Client: My target is a DUF3768 domain-containing protein from candidate-phyla bacteria, and my binder is a nanobody, numbered sequentially rather than by an antibody scheme.

Target: MNEVAEKVAKRNDEFRKVETMSLTRGIFEFRDTLGLIRAIRSYNRFNEDNDPHGEHDFGKLTWENQTVFWKIDYYDPSFEMWCDPLHPECERVLTVMLAEEY

Starting nanobody: EVQLLESGGGEVQPGGSLRLSCAASGFTVSSNFMSWYRQAPGKQREWVSTISPSGRTHYAESVKGRFTISRDNAKNTLYLQMSSLRAEDTAVYYCATWDPLRILGNGLKPKYWGQGTLVTVKP

Here is the predicted structure of the unmutated complex.
Amino acid sequence: MNEVAEKVAKRNDEFRKVETMSLTRGIFEFRDTLGLIRAIRSYNRFNEDNDPHGEHDFGKLTWENQTVFWKIDYYDPSFEMWCDPLHPECERVLTVMLAEEY
Amino acid sequence: EVQLLESGGGEVQPGGSLRLSCAASGFTVSSNFMSWYRQAPGKQREWVSTISPSGRTHYAESVKGRFTISRDNAKNTLYLQMSSLRAEDTAVYYCATWDPLRILGNGLKPKYWGQGTLVTVKP
């Protein structure tokens, strides 16, 4: 883990805990979607196997007997290209999806 | 059905001001990235400004300090306050948003567009 990855992870953790998530169609079919959102906000199960770069930008959990993925992507404000996750103008999009929607 | 309807365009003198409105239906403005674009005659459409769901605002360098993007969540309406207008600001202005299910790193261009409103800044 290097200092850049630690800074990225911290910003991703802060984002995930409070910011708006983008939900795919399959996610809206859960009985308790608000509970799922809360579980993702508190997600902390990062290790070398599932988070090898230490950036906290992807996770997996089981919800209502389905595998759910979430992922943070980084965009410039016009959404035309990838943005450096430490750039002040970077916009993060956290997407929550079923494994089969990935 | 998602619909976006711009209004507020017109003719204005250099240095003048206009406020553009974008009335949205079929989705909630405050839950989505909303943007303004413009297209001058014979030119490519260019990005002007974006407001994020959390309210962070971003501007193209050419308009920074002169334009302000905002929204009224109760009216489900996006705004662009334009000040210190110049001849090069003459264009058709469009509001736009993305399909919430398609912001995944491919096909990044906005899916939903308004019909546009013409702003003319006299030479």

What does the site look like?

Consultant: It combines target strand residues, including Y75, E91, V93 and T95, with loops around E19 to T24 and P77 to W82, so hydrophobic surface lies beside acidic side chains. All structures and binding changes here are computed, not measured. Each trial is compared with the template, meaning the best design so far.

Client: In the binder's CDR2, H58 rests against target P77 and hydrogen-bonds to E89 and E91. Does H58I help or hurt?

Consultant: It hurts predicted binding. The variant has no reliable pose, so its contacts are unknown. Isoleucine's side chain cannot hydrogen-bond, which probably makes it a poor partner for the glutamates.

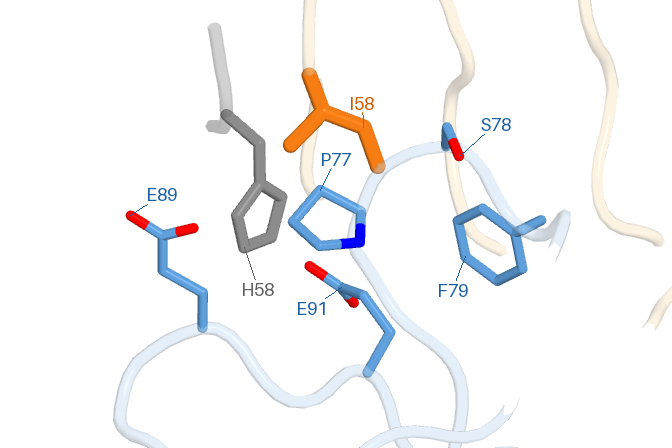
H58I, with the old side chain in gray, the new one in orange, and target residues including P77, E89 and E91 in blue. Only one of the repeated predictions is pictured each time, with dashes for its possible hydrogen bonds; the description keeps to bonds found in a majority of the models.

Client: I103 in CDR3 lies against target V93. Would ordering I103K give me a better binder?

Consultant: No, an equivalent one is predicted. The lysine finds no lasting partner. Binder Y37 gains a hydrogen bond to the target's S78 backbone, while binder H58 loses its bond to E89 and L104 leaves target T95. These changes may offset each other, and the template keeps I103.

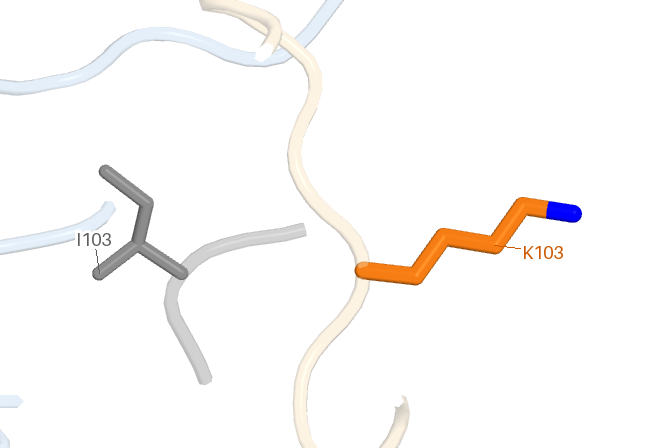
I103K, with the old binder laid onto the new pose and no target residue close enough to draw.

Client: S54 in CDR2 hydrogen-bonds to target E19. Say whether S54H hurts or helps.

Consultant: It is predicted to hurt, and the binder can no longer be placed with confidence. A histidine ring may be too large to stand in for serine's small hydroxyl.

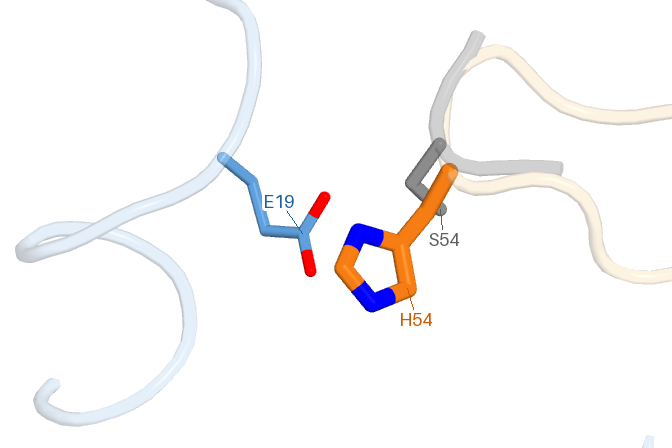
S54H beside target E19.

Client: F33 in CDR1 sits against target F79, E91 and V93. Is the F33R variant stronger or weaker than the template?

Consultant: Weaker, by prediction, with no dependable pose. Arginine could in principle pair with E91, but F79 and V93 probably suit a flat, nonpolar ring better.

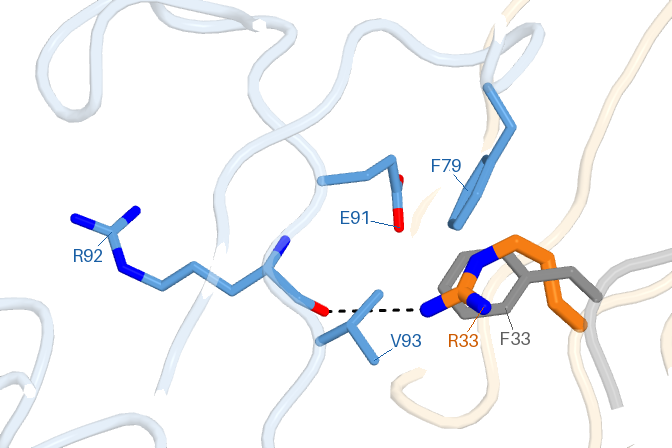
F33R with target F79, E91, R92 and V93.

Client: I'm thinking about S54T, at the serine that bonds to target E19. Worth it?

Consultant: Probably not; binding is predicted to fall, and the pose is uncertain. Threonine keeps a hydroxyl but adds a methyl branch. Together with the histidine result, this suggests little room for anything larger than serine.

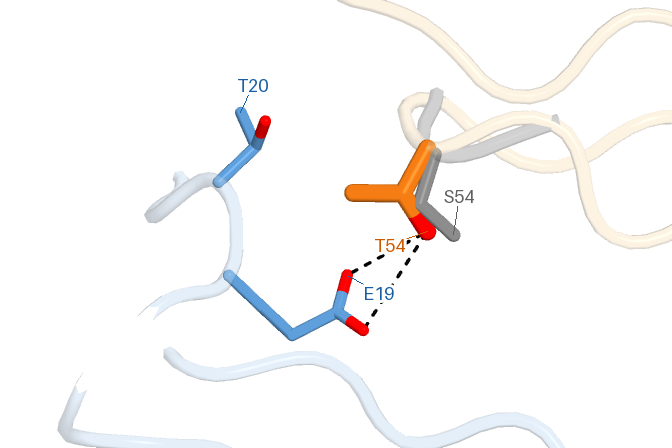
S54T with target E19 and T20.

Client: S52 in CDR2 only grazes target E91. Does S52F help or hurt?

Consultant: It hurts in the prediction, and no convincing complex emerges. A residue with little contact need not have free space around it, and a phenyl ring may crowd its neighbours here.

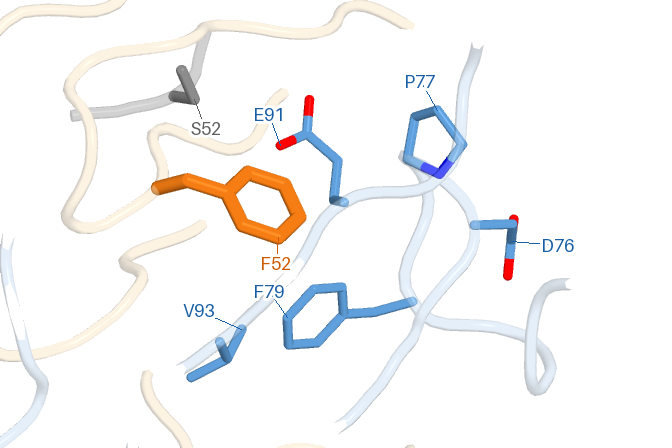
S52F with target D76, P77, F79, E91 and V93.

Client: S31 in CDR1 just brushes target T20. Would ordering S31Y get me a better binder?

Consultant: No, expect an equivalent one. Tyrosine also only skims T20, and binder G105 loses its backbone hydrogen bond to target Y75. The position seems too peripheral for the ring to add much, so S31 stays.

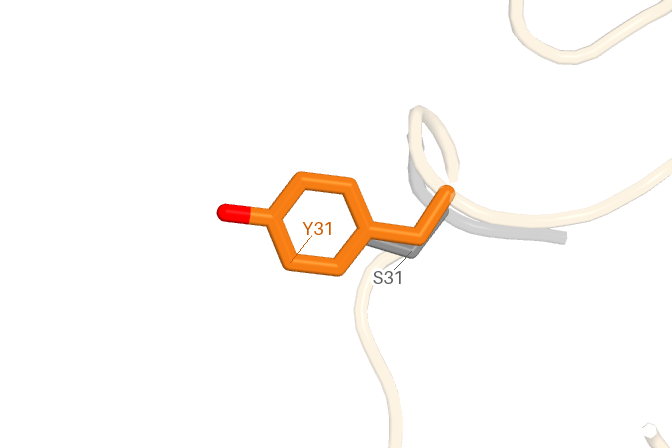
S31Y, with no target residue near enough to be shown.

Client: Back to the binder's F33, which meets target F79, E91 and V93. Tell me whether F33I hurts or helps.

Consultant: It hurts computed binding and leaves the pose unresolved. Since isoleucine and arginine both fall short, I infer that the ring's shape matters and hydrophobicity alone is not enough.

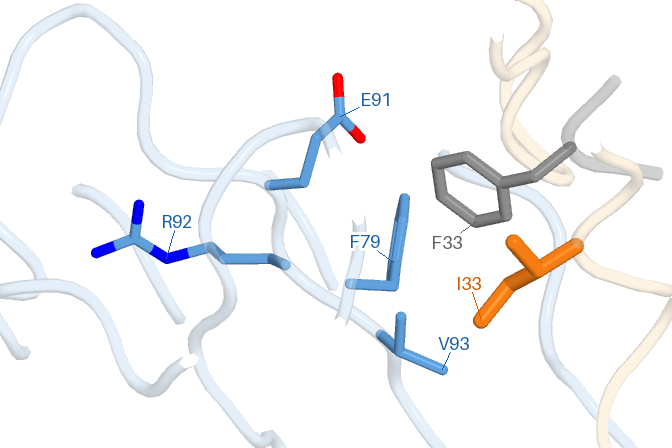
F33I with target F79, E91, R92 and V93.

Client: W98 in CDR3 presses on target F79. Is W98V stronger or weaker than the template?

Consultant: Far stronger, as modelled. Valine still touches F79, but the binder settles differently. Its Y37 and K111 gain hydrogen bonds to the target's S78 backbone and its T50 packs against P77, while its G105 loses the bond to Y75. Bulky tryptophan may hold the binder off this target loop, whereas valine allows a closer fit. W98V becomes the template.

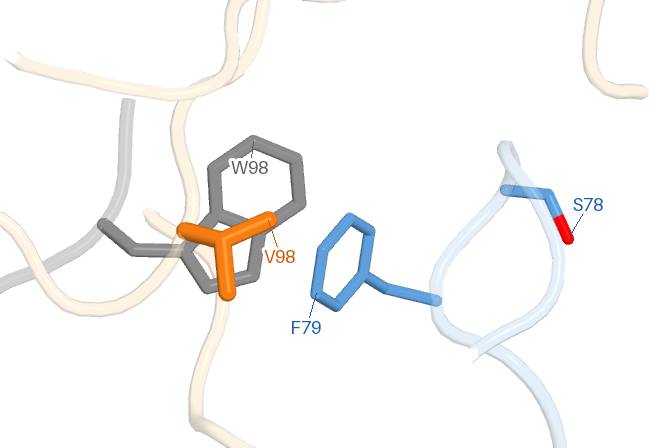
W98V with target S78 and F79.

Client: In this template, L104 of CDR3 leans on target T24. Is L104N worth it?

Consultant: Probably not; predicted binding falls sharply. Asparagine makes no consistent contact, and the pose moves. Binder L108 picks up target F79, but binder K111 loses both F79 and its bond to the S78 backbone. Leucine's nonpolar bulk may help keep CDR3 seated.

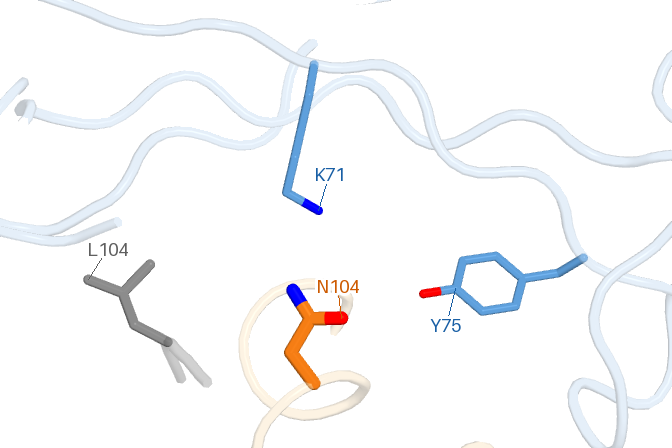
L104N with target K71 and Y75, the old binder laid onto the new pose.

Client: R56 in CDR2 forms a salt bridge with target E91. Does R56Y help or hurt?

Consultant: It is predicted to hurt badly, with no trustworthy pose. Tyrosine has no positive charge, which is probably what this acidic part of the site favors.

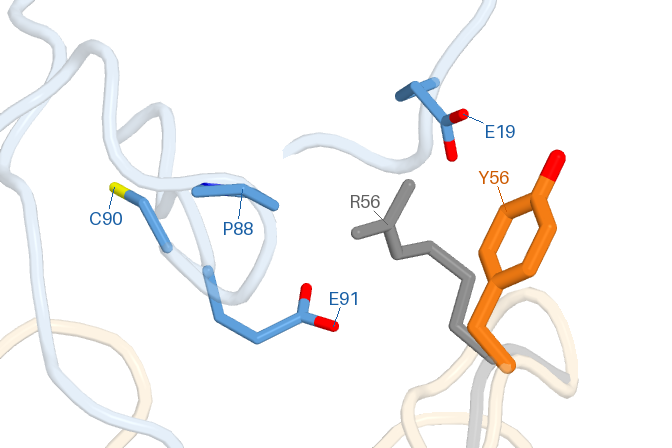
R56Y laid onto the earlier design's pose, with target E19, P88, C90 and E91.

Client: Binder H58 now touches target P77, E89 and E91, and hydrogen-bonds to E91. Would ordering H58N give me a better binder?

Consultant: No, a much worse one is predicted, and its placement is unclear. Asparagine can hydrogen-bond and isoleucine can pack, yet neither replaces histidine. Its ring probably does both jobs at the required reach.

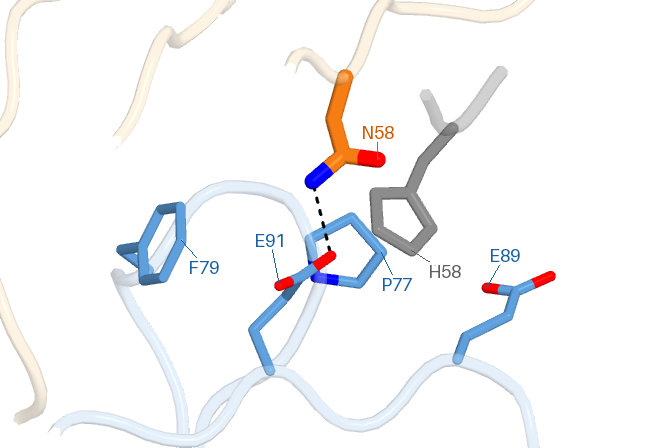
H58N with target P77, F79, E89 and E91.

Client: K109 in CDR3 makes only glancing contact with target Y75. Say whether K109P hurts or helps.

Consultant: It helps predicted binding. Proline nestles against target Y75 and F79. Binder P100 also gains contact with target V93, and binder L101 with S22 and L23. Proline packs well on aromatic rings, and its restricted backbone may steady the loop. K109P joins W98V in the template.

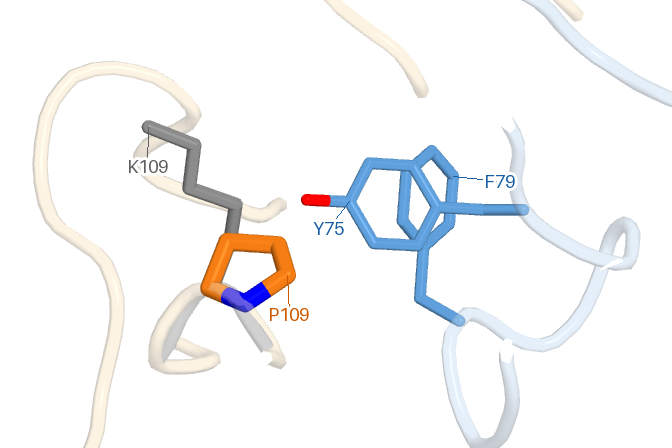
K109P with target Y75 and F79.

Client: L101 in CDR3 lies across target S22, L23, T24 and T95. Is L101R stronger or weaker than the template?

Consultant: Weaker, according to the prediction. Arginine keeps L23 and T24 but loses S22 and T95. Branched leucine probably fills this uncharged patch better than a long, charged side chain does.

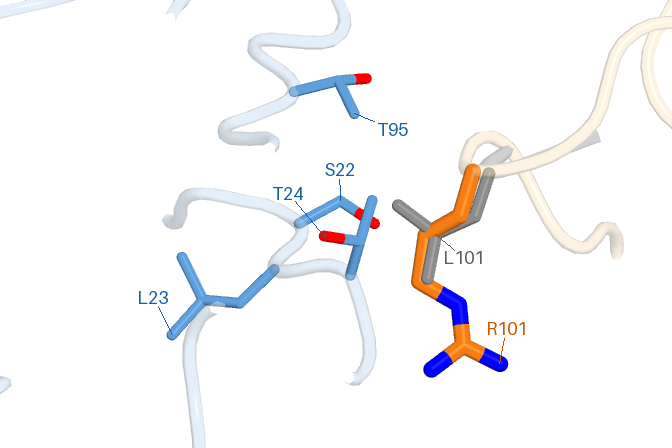
L101R with target S22, L23, T24 and T95.

Client: I'm thinking about F33I on the current template, where the ring still meets target F79, E91 and V93. Worth it?

Consultant: Probably not; a large drop in binding is predicted. Isoleucine retains only F79. Binder R56 loses its salt bridge to target E19 and bonds to the P88 and C90 backbones, while binder P109 comes off F79. The ring seems to support the surrounding contacts as well as making its own.

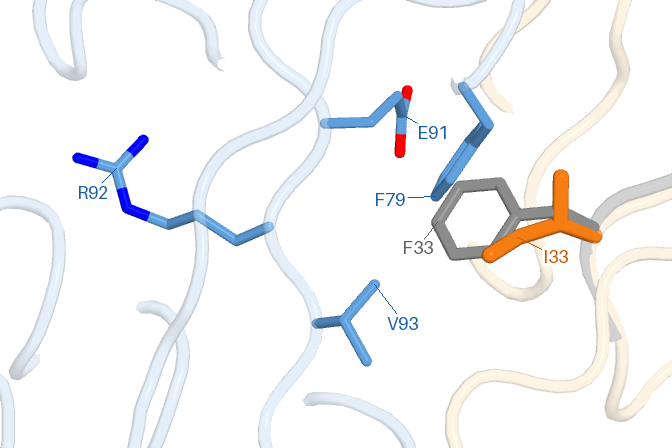
F33I among target F79, E91, R92 and V93.

Client: K111 in CDR3 hydrogen-bonds to the target backbone at S78 and F79. Does K111H help or hurt?

Consultant: Neither; computed binding is about level. Histidine keeps the S78 bond and packs against F79 instead of bonding to it, apparently an even trade. The template keeps lysine.

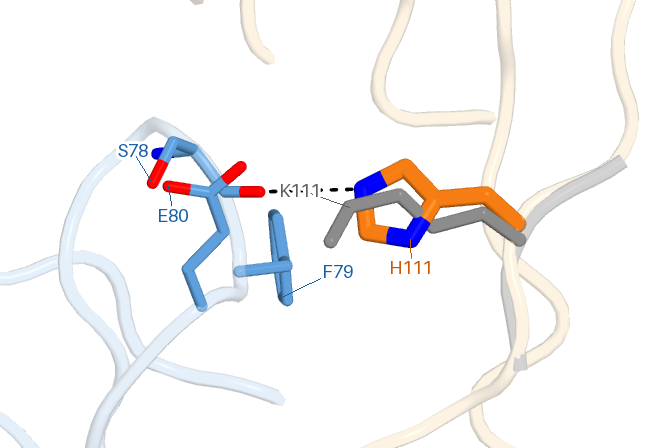
K111H with target S78, F79 and E80.

Client: T50 in CDR2 sits against target P77 and hydrogen-bonds to its backbone. Would ordering T50A give me a better binder?

Consultant: No, a far worse one is expected. Alanine hardly reaches P77, although binder F33 now contacts it. Losing both threonine's hydroxyl and its packing probably explains the drop.

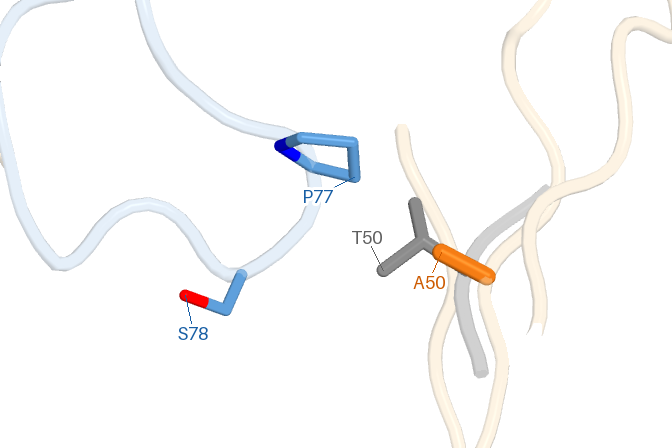
T50A with target P77 and S78.

Client: Which design comes out best overall?

Consultant: The one carrying W98V and K109P. It is predicted to bind far better than the start, with a confidently modelled interface.

Its sequence is: EVQLLESGGGEVQPGGSLRLSCAASGFTVSSNFMSWYRQAPGKQREWVSTISPSGRTHYAESVKGRFTISRDNAKNTLYLQMSSLRAEDTAVYYCATVDPLRILGNGLPPKYWGQGTLVTVKP

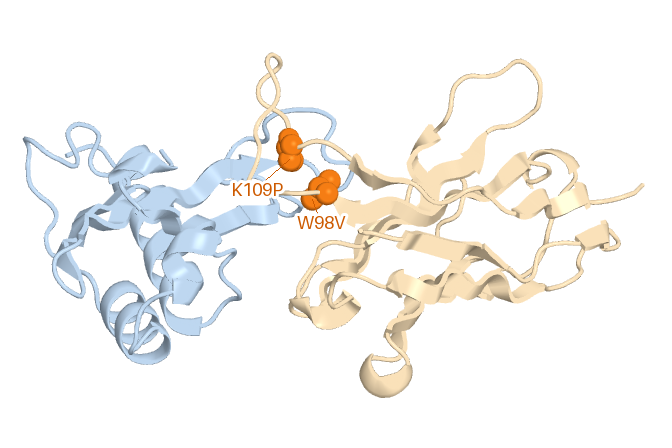
The whole final complex, with the target in pale blue, the binder in pale orange and the side chains changed by W98V and K109P as orange spheres.

Client: So what does this target want from a binder?

Consultant: The predictions favor a close fit around the target's P77 to F79 loop. Binder Y37, T50 and K111 hydrogen-bond to its backbone, with histidine serving about as well at 111, and binder W47 packs alongside. Target F79 is best met by an aromatic ring at 33, compact valine at 98 and proline at 109. For the target's acidic E19, E89 and E91, the predictions favor a positive charge at binder 56 and histidine at 58. They also favor nonpolar leucines at 101 and 104, while the mutations tried at 31 and 103 make little difference.

They argue against bulk at binder positions 52, 54 and 98, polar or charged replacements for those leucines, and giving up the ring of F33 or H58, the hydroxyl of T50 or the charge of R56.